Designing a minibinder against a DUF488 domain-containing protein

The target, a DUF488 domain-containing protein from Deltaproteobacteria bacterium ADurb.BinA179: MPSVTATQSPIITAPLSASRHVRCDQKWLITRQGIESKELIWVPALAPSERLFKRYLGEWKGRDVEKYWPIYVEFFEEELKTKEKLDALRELWHLSSSGISVGLFCYCSSPLHCHRSLIGNFLKNHGATITEYRNLSMMMRHFQ

The starting binder, 79 residues long: MSEKRKKVIKILEREANNPKYPKELREQIRKLTEYVKKLAEMPLTDEQFEVAVGDGLFKTFTDFGYEGDGYIIYDEAFD

Modelled complex:
């Protein structure tokens, strides 16, 4: 018997800059480097691995994103198959199915070319309700 | 300009002169500060202002590997 969505809470993706305005039961900071606070649970398990992050910093950052992004995606999606990441994703799924809404936050302003969107797509493909918080990142266009 | 936005600018000016950070990061914080001064004069909601400042902070600090500092500054600025 199919479940009505009323019992499954949404998973929200957003930039950390919006985290104070996202209303949810738990706020997960999914970054390689982070800090835990009263409001934020630091979950580096859902961040790019240290190896992938260092490769990004050394080889890809500030370069042609259209060329490196497909490669980044291939590596990150392979990382999603690791026990560490699958365990974190199963916990997130359990919370959502139990009526607990969770926000996933990273430092990127835009969801384009961000691992939070890769995680969101993975979960959406497994039936989760995923919503990116309204995009206010356009205000950054004039800052370099 | 509201007192809250003046506080944010003061915190950024403080960090632009913080000797903890390398010169290049301090210069980028100064650029961010000037940008935020312009934002503070725009008809933005408090949420729009907070998100824009936060995005600038996190880009600036993550570019230099100081992600934790960026969050601490953001939290103080908007607490």
């Amino acid at each position: 018997m199919p479940s009505v969505t009323a019992t499954q809470s949404p998973i929200i993706t957003a930039p950390l800059s919006a985290s104070r305005h996202v209303r949810c039961d738990q706020k997960w900071l999914i970054t390689r480097q982070g800090i835990e606070s009263k409001e934020l649970i630091w979950v580096p398990a859902l961040a790019p691995s240290e190896r992938l992050f260092k490769r990004y910093l050394g080889e890809w950052k500030g370069r042609d994103v259209e060329k490196y992004w497909p490669i980044y995606v291939e590596f990150f999606e392979e990382e999603l198959k690791t026990k560490e990441k699958l365990d974190a994703l199963r916990e997130l799924w359990h919370l959502s199915s139990s009526g607990i809404s969770v926000g996933l936050f990273c430092y990127c302003s835009s969801p384009l070319h961000c691992h939070r969107s890769l995680i969101g797509n993975f979960l959406k493909n497994h039936g989760a309700t995923i919503t990116e918080y309204r995009n206010l990142s356009m205000m950054m266009r004039h800052f370099q | 300009m509201s007192e809250k936005r003046k506080k944010v600018i003061k915190i950024l000016e403080r960090e632009a002169n913080n000797p903890k950070y390398p010169k290049e990061l301090r210069e980028q914080i100064r650029k961010l500060t000037e940008y935020v001064k312009k934002l503070a004069e725009m008809p933005l909601t408090d949420e729009q202002f907070e998100v824009a400042v936060g995005d600038g902070l996190f880009k600036t600090f993550t570019d230099f590997g100081y992600e934790g500092d960026g969050y601490i500054i953001y939290d103080e600025a908007f607490d």

Three binder helices meet the target. Helix 2 lies against the target's tail, around Met139 and Phe143. Helix 3 crosses the short target helix running from Leu16 to His21 and reaches loops bearing Tyr107 and Arg134. Helix 4 rests near the target's Arg20, Gln33 and Ile35. All the structures and binding effects here come from computation, and none from measurement. Each round alters the running best, which at first is the starting binder.

Round 1. Binder Glu47, in helix 3, touches the target's His21 and Leu136, hydrogen-bonds to Tyr133 and forms a salt bridge with Arg134. Binder Asp55 hydrogen-bonds to target Ser17 and touches Ser109 and Met140. What does E47R/D55N do? Result: Predicted affinity falls sharply, and the variant cannot be placed reliably on the target. Reversing the charge beside Arg134 is a plausible cause, though either substitution could contribute.

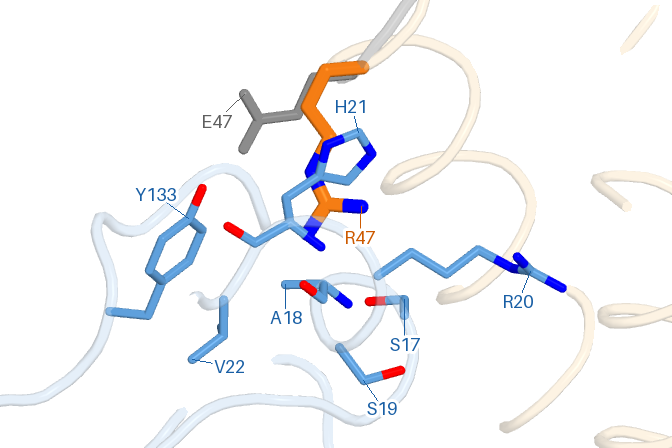
E47R laid onto the earlier design's pose, with the old side chain gray, the new one orange, and target residues including Arg20, His21 and Tyr133 blue. Only one of the repeated predictions is pictured each time, with dashes for its possible hydrogen bonds; some don't hold up in repeat predictions, and the text doesn't count them.

Round 2. Binder Lys31, in helix 2, only grazes target Phe143, while binder Glu47 pairs with target Arg134. What if K31V/E47Q removes both binder charges? Result: The variant comes out far behind in the prediction. Val31 now rests on Phe143, and Gln47 keeps target His21 and Tyr133 but loses Arg134 and Leu136. Glutamine has nearly the shape of glutamate, so the missing charge is a suspect, although the pair does not isolate it.

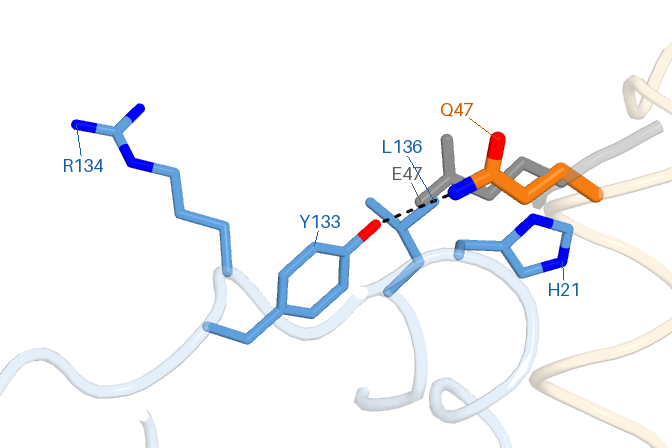
E47Q with target His21, Tyr133, Arg134 and Leu136.

Round 3. Binder Glu67, in helix 4, lies against target Gln33 and Tyr107, and binder Glu47 bonds to target Tyr133 and Arg134. How does E47L/E67G fare? Result: Predicted affinity is much lower. Leu47 touches only target His21, while Gly67 makes a backbone hydrogen bond to Tyr107. Leucine cannot supply polar bonds and glycine tends to loosen helices, so both may carry a cost.

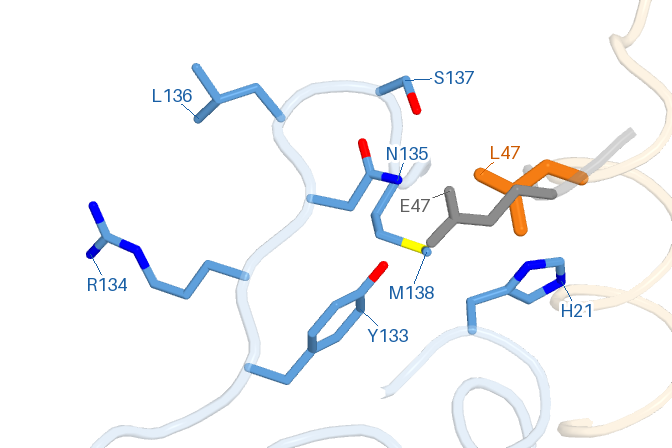
E47L among target His21, Tyr133, Arg134 and Leu136.

Round 4. Binder Leu32, in helix 2, contacts target Phe143, and binder Val51, in helix 3, sits against target Ser17, Ala18 and Leu136. What follows from L32I/V51L, which keeps both hydrophobic? Result: Predicted affinity falls steeply. Ile32 scarcely reaches Phe143, and Leu51 trades Leu136 for target Asn135. Shape probably matters at one or both positions, since side chains that branch differently fill different spaces.

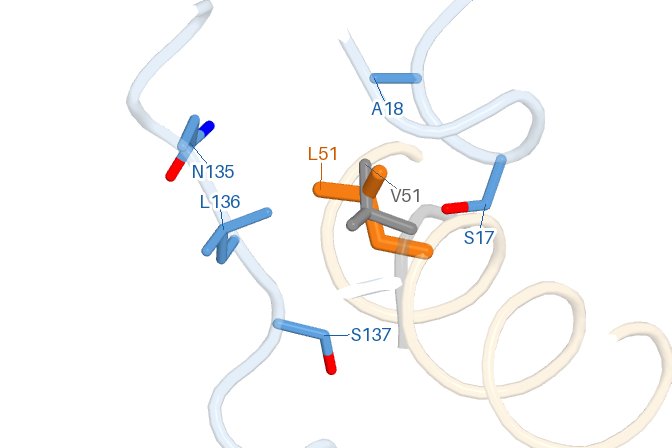
V51L beside target Ser17, Ala18, Asn135 and Leu136.

Round 5. In helix 4, binder Tyr71 covers the target's Leu16, Ile35 and Leu40. What happens with Y71E? Result: This design lands far behind in the prediction, and the starting binder remains the running best. Glu71 keeps Leu16 and Ile35, leaves Leu40, and both touches and hydrogen-bonds to target Tyr107. That bond probably cannot repay the cost of drawing a charge out of water into hydrophobic surroundings.

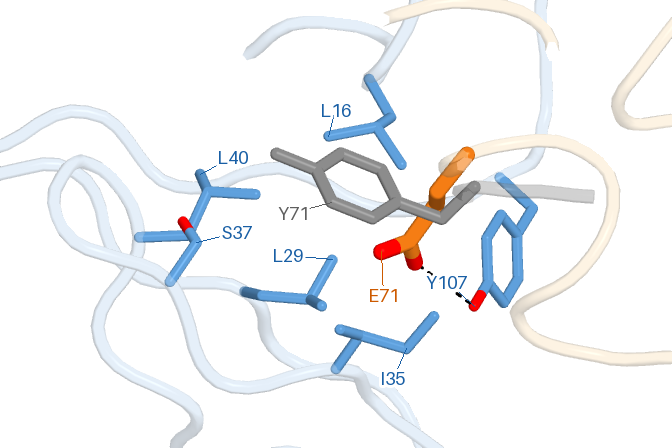
Y71E with target Leu16, Ile35, Leu40 and Tyr107.

Round 6. Binder Thr33, in helix 2, has no lasting contact with the target. Binder Glu50, in helix 3, lies against target Arg20 and His21, with a salt bridge to the first and a hydrogen bond to the second. Where does T33I/E50S lead? Result: Predicted affinity rises, and both substitutions enter the running best. Ser50 keeps just the His21 bond, Ile33 still has no regular partner, and binder Tyr71 picks up target Ser37. The contacts do not readily explain the gain. A smaller residue may ease crowding near Arg20, but neither substitution can be credited separately.

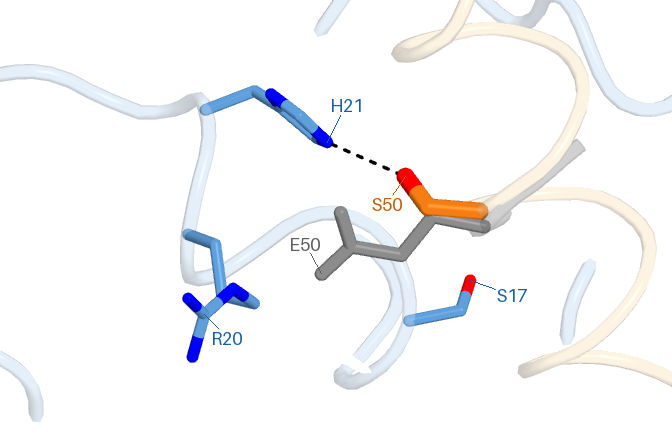
E50S beside target Ser17, Arg20 and His21.

Round 7. Binder Tyr71 now touches target Leu16, Ile35, Ser37 and Leu40, and hydrogen-bonds to Ser37. What should we expect of Y71Q? Result: It comes out ahead in the prediction and is carried forward. Gln71 lies against target Leu16, Ile35 and Tyr107, hydrogen-bonding to both Tyr107 and the Ile35 backbone. Unlike the glutamate tried on the starting binder, a neutral amide can donate as well as accept hydrogen bonds, which may let it link these partners without burying a charge.

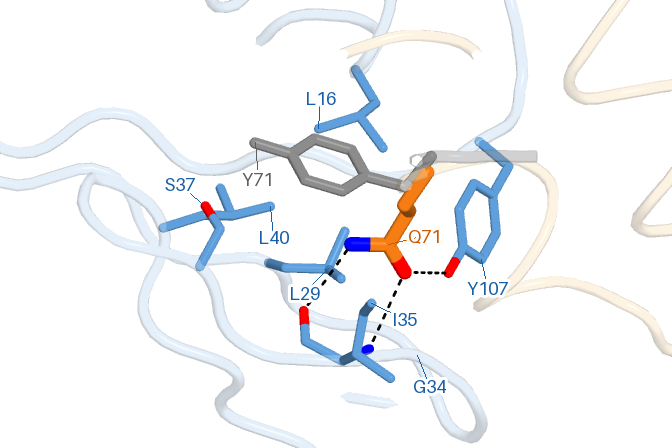
Y71Q among target Leu16, Ile35, Ser37, Leu40 and Tyr107.

Round 8. Binder Glu67 still rests on target Gln33 and Tyr107. How does the charge reversal E67K play out? Result: Predicted affinity is far lower. Lys67 retains only Gln33, binder Gln71 loses its packing against target Ile35 and Tyr107, and the salt bridge from binder Glu47 to target Arg134 opens. Glutamate here may help seat helix 4 against Tyr107.

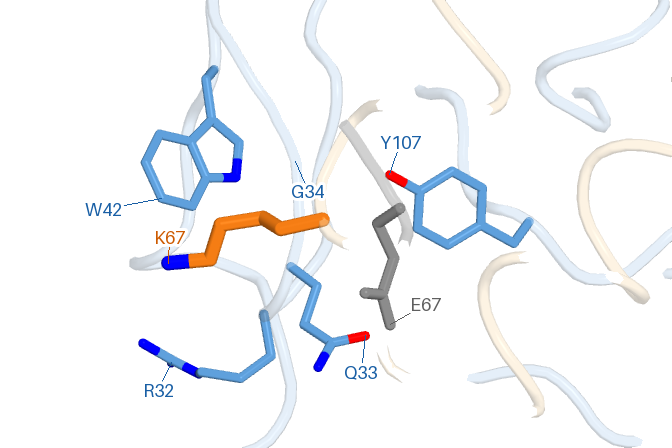
E67K near target Arg32, Gln33 and Tyr107.

Round 9. In the running best, binder Lys31 leans on target Phe143, and binder Glu67 on target Gln33 and Tyr107. What if both become leucine, in K31L/E67L? Result: The pair comes out behind in the prediction. Leu31 hardly meets Phe143. Leu67 leaves Tyr107 and contacts target Thr31, Gln33 and Gly34, with a backbone hydrogen bond to Gln33. Binder Glu47 also loses target Arg134 and Leu136, so the new contacts may come at the expense of the wider fit.

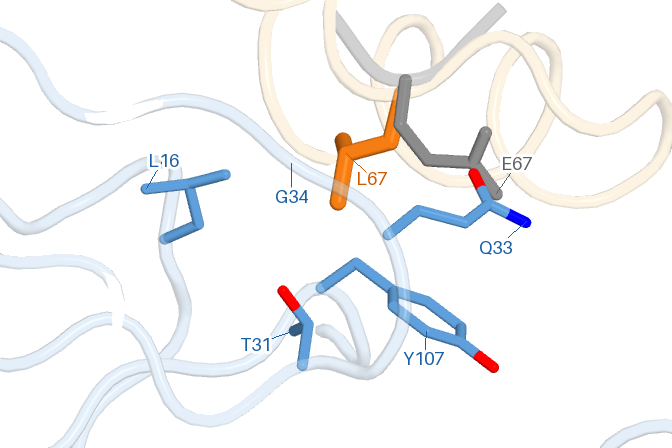
E67L with target Thr31, Gln33, Gly34 and Tyr107.

Round 10. Binder Gly68, in helix 4, just brushes target Ile35. What does adding a side chain through G68V do? Result: There is a large fall in predicted affinity. Val68 contacts target Gln33, Gly34 and Ile35, but binder Glu47 loses its salt bridge, and both it and binder Val51 leave target Leu136. The added bulk may act as a wedge that shifts the binder.

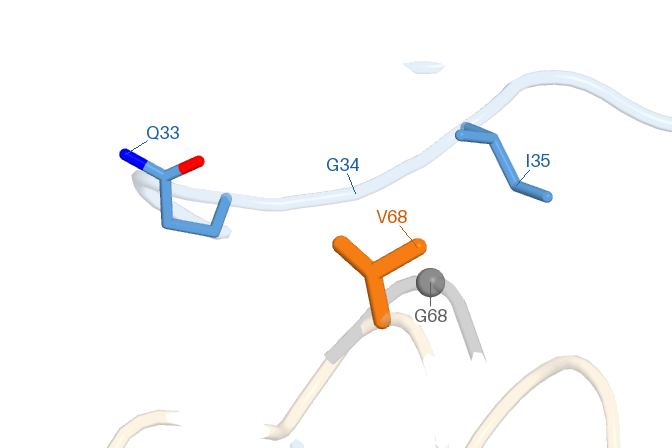
G68V beside target Gln33, Gly34 and Ile35.

Round 11. On helix 2, binder Gln28 skims target Phe143 and Gln144, while binder Tyr35 lies against target Met140 and Phe143. How does Q28L/Y35A compare? Result: Predicted affinity is much lower. Neither new residue holds a contact, and the salt bridges to target Arg134 and Lys61 disappear. Removing the aromatic ring from this hydrophobic patch seems the likelier cause, though the two substitutions are not separated.

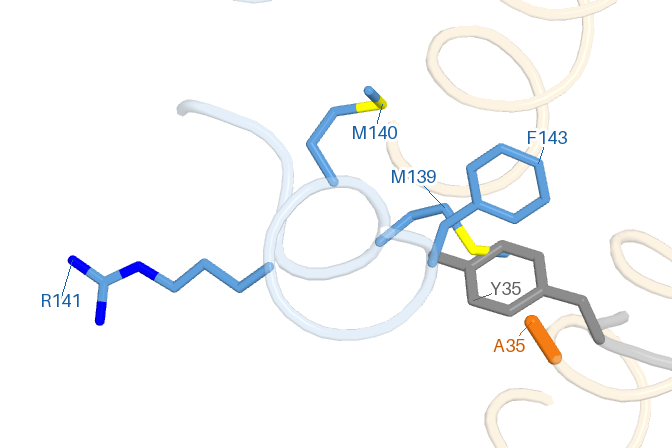
Y35A with target Met139, Met140, Arg141 and Phe143.

Round 12. Binder Glu47 bonds to target Tyr133 and Arg134 and touches His21 and Leu136. What comes of E47M alone? Result: It finishes far behind in the prediction. Met47 keeps only His21, and the binder's neighboring Ser50 and Val51 lose their links to His21 and Leu136, respectively. Methionine offers length without a carboxylate, and a need for that group would also fit the arginine, glutamine and leucine variants.

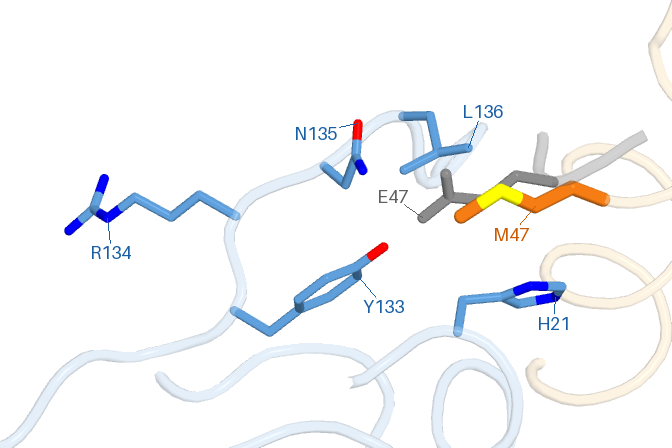
E47M among target His21, Tyr133, Arg134 and Leu136.

Round 13. Binder Gln71 touches target Leu16 and hydrogen-bonds to Tyr107 and the Ile35 backbone. What about the longer, positive side chain of Q71R? Result: Predicted affinity falls a long way. Arg71 keeps the Ile35 bond and reaches target Leu40 but lets go of Tyr107, and binder Glu47 loses its salt bridge. Both charges tried here fare poorly, suggesting that this patch prefers a neutral residue.

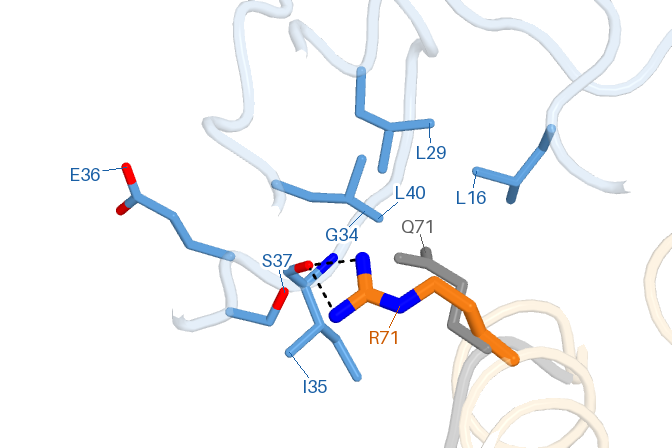
Q71R near target Leu16, Ile35, Ser37 and Leu40.

Round 14. Binder Leu32 sits against target Phe143, which binder Lys59, in helix 3, touches only lightly. What is the effect of L32P/K59R? Result: The variant is far behind in the prediction. Pro32 makes no consistent contact, and Arg59 merely grazes target Gln144. Proline lacks the backbone hydrogen that a helix uses for bonding, so distortion of helix 2 is a reasonable guess, although Arg59 may contribute.

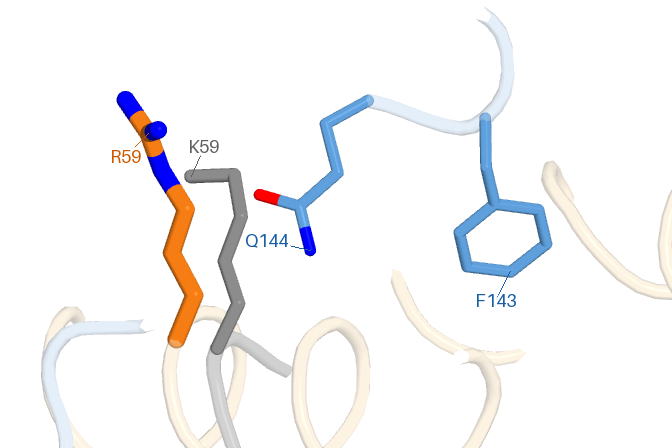
K59R beside target Phe143 and Gln144.

Round 15. Binder Asp75, in helix 4, forms a salt bridge with target Arg20 in the running best. What does D75S bring? Result: Predicted affinity is far lower. Ser75 finds no lasting partner, binder Glu47 loses target Arg134 and Leu136, and binder Ser50 loses its bond to target His21. The charge pair with Arg20 probably helps position the binder as a whole.

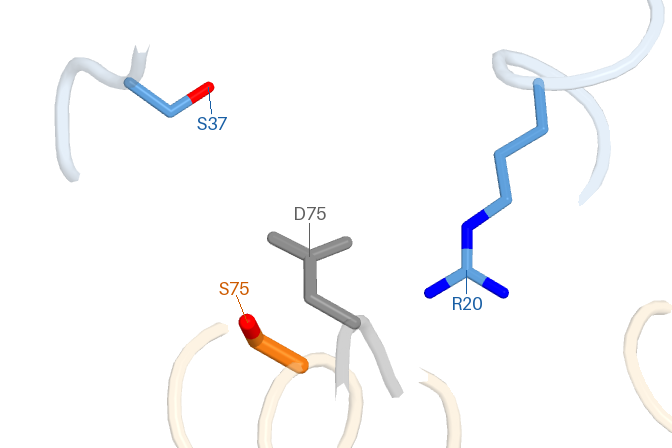
D75S with target Arg20 and Ser37.

Round 16. Asp79, in the loop that ends the binder, also pairs with target Arg20. How does D79Y turn out? Result: Predicted affinity falls heavily. Tyr79 lies against Arg20 without a salt bridge, and binder helix 3 loses links to target His21, Arg134 and Leu136. An aromatic ring appears to be a poor replacement for negative charge here.

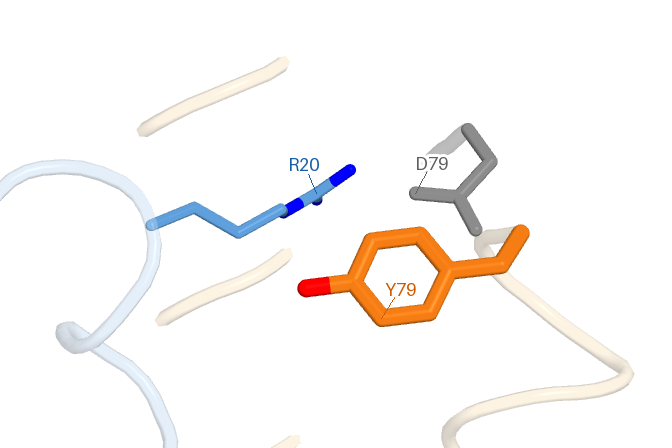
D79Y beside target Arg20.

Round 17. Binder Ala52, in helix 3, has no persistent target contact in the running best. What happens when A52L enlarges it? Result: The design comes out far behind in the prediction. Leu52 reaches target Met140, while binder Glu47 loses its salt bridge to target Arg134. The larger side chain may displace the target's tail, though the contacts leave the size of the loss unexplained.

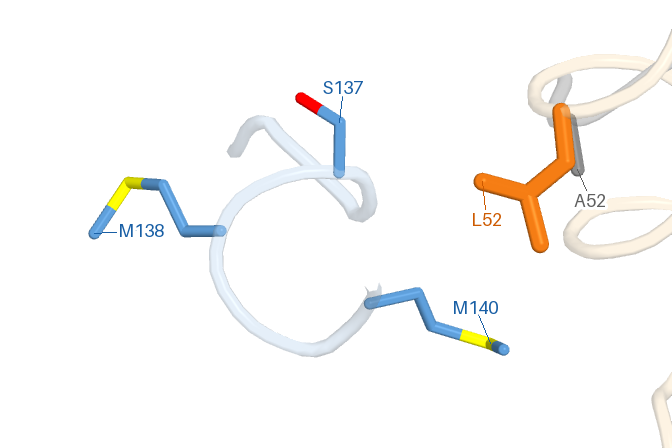
A52L near target Ser137, Met138 and Met140.

Round 18. Consider binder Asp79 and its salt bridge to target Arg20. What does one extra carbon do, in D79E? Result: Predicted affinity is essentially unchanged, and the running best keeps aspartate. Glu79 only brushes Arg20, while binder Tyr35 and Ala52 gain contacts on the target's tail. Set beside the tyrosine variant, this suggests that nearby negative charge matters more than an exact salt bridge, although the added contacts may also compensate.

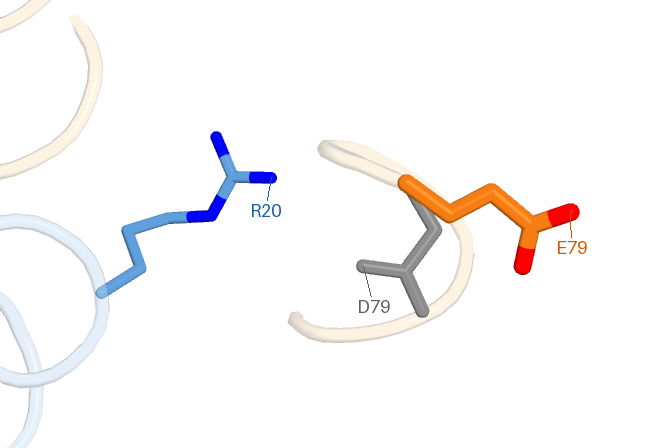
D79E beside target Arg20.

The best design overall carries T33I/E50S/Y71Q. Its predicted affinity is far higher than that of the starting binder, and its interface is modelled with confidence.

Its sequence: MSEKRKKVIKILEREANNPKYPKELREQIRKLIEYVKKLAEMPLTDEQFSVAVGDGLFKTFTDFGYEGDGQIIYDEAFD

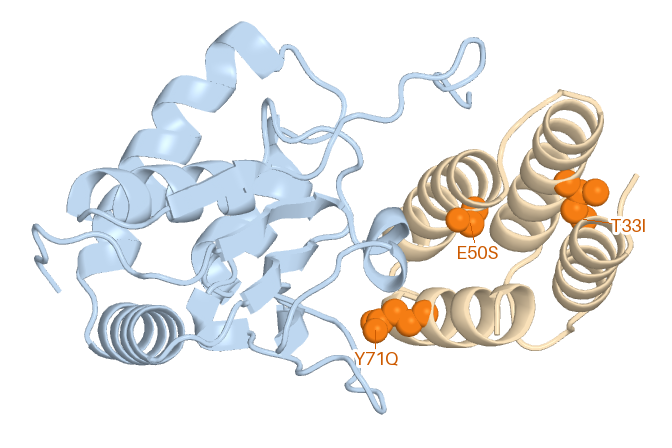
The final complex, with the target pale blue, the binder pale orange and the side chains of T33I/E50S/Y71Q as orange spheres.

What, then, does this target want from a binder? The predictions favor acidic side chains facing its basic ones: binder Glu47 at target Arg134, binder Asp75 and an acid at position 79 near target Arg20, and, though never varied, binder Asp63 at target Lys61. At binder position 71 they favor a neutral amide that bonds to both target Tyr107 and the Ile35 backbone. They also favor keeping binder Glu67, and a small, polar Ser50, at least in company with Ile33.

The modelled packing rests on binder Val51 against target Ser17, Ala18 and Leu136, and on binder Leu32 and aromatic Tyr35 against target Phe143. The binder's Phe58, Tyr74 and Phe78 add aromatic contacts whose importance is untested. The predictions argue against a charge at binder position 71, extra bulk at 52 or 68 and, less directly, proline in helix 2. They also favor judging a substitution across the whole interface, since several variants gain a local contact, lose the Glu47 salt bridge and end with lower predicted affinity.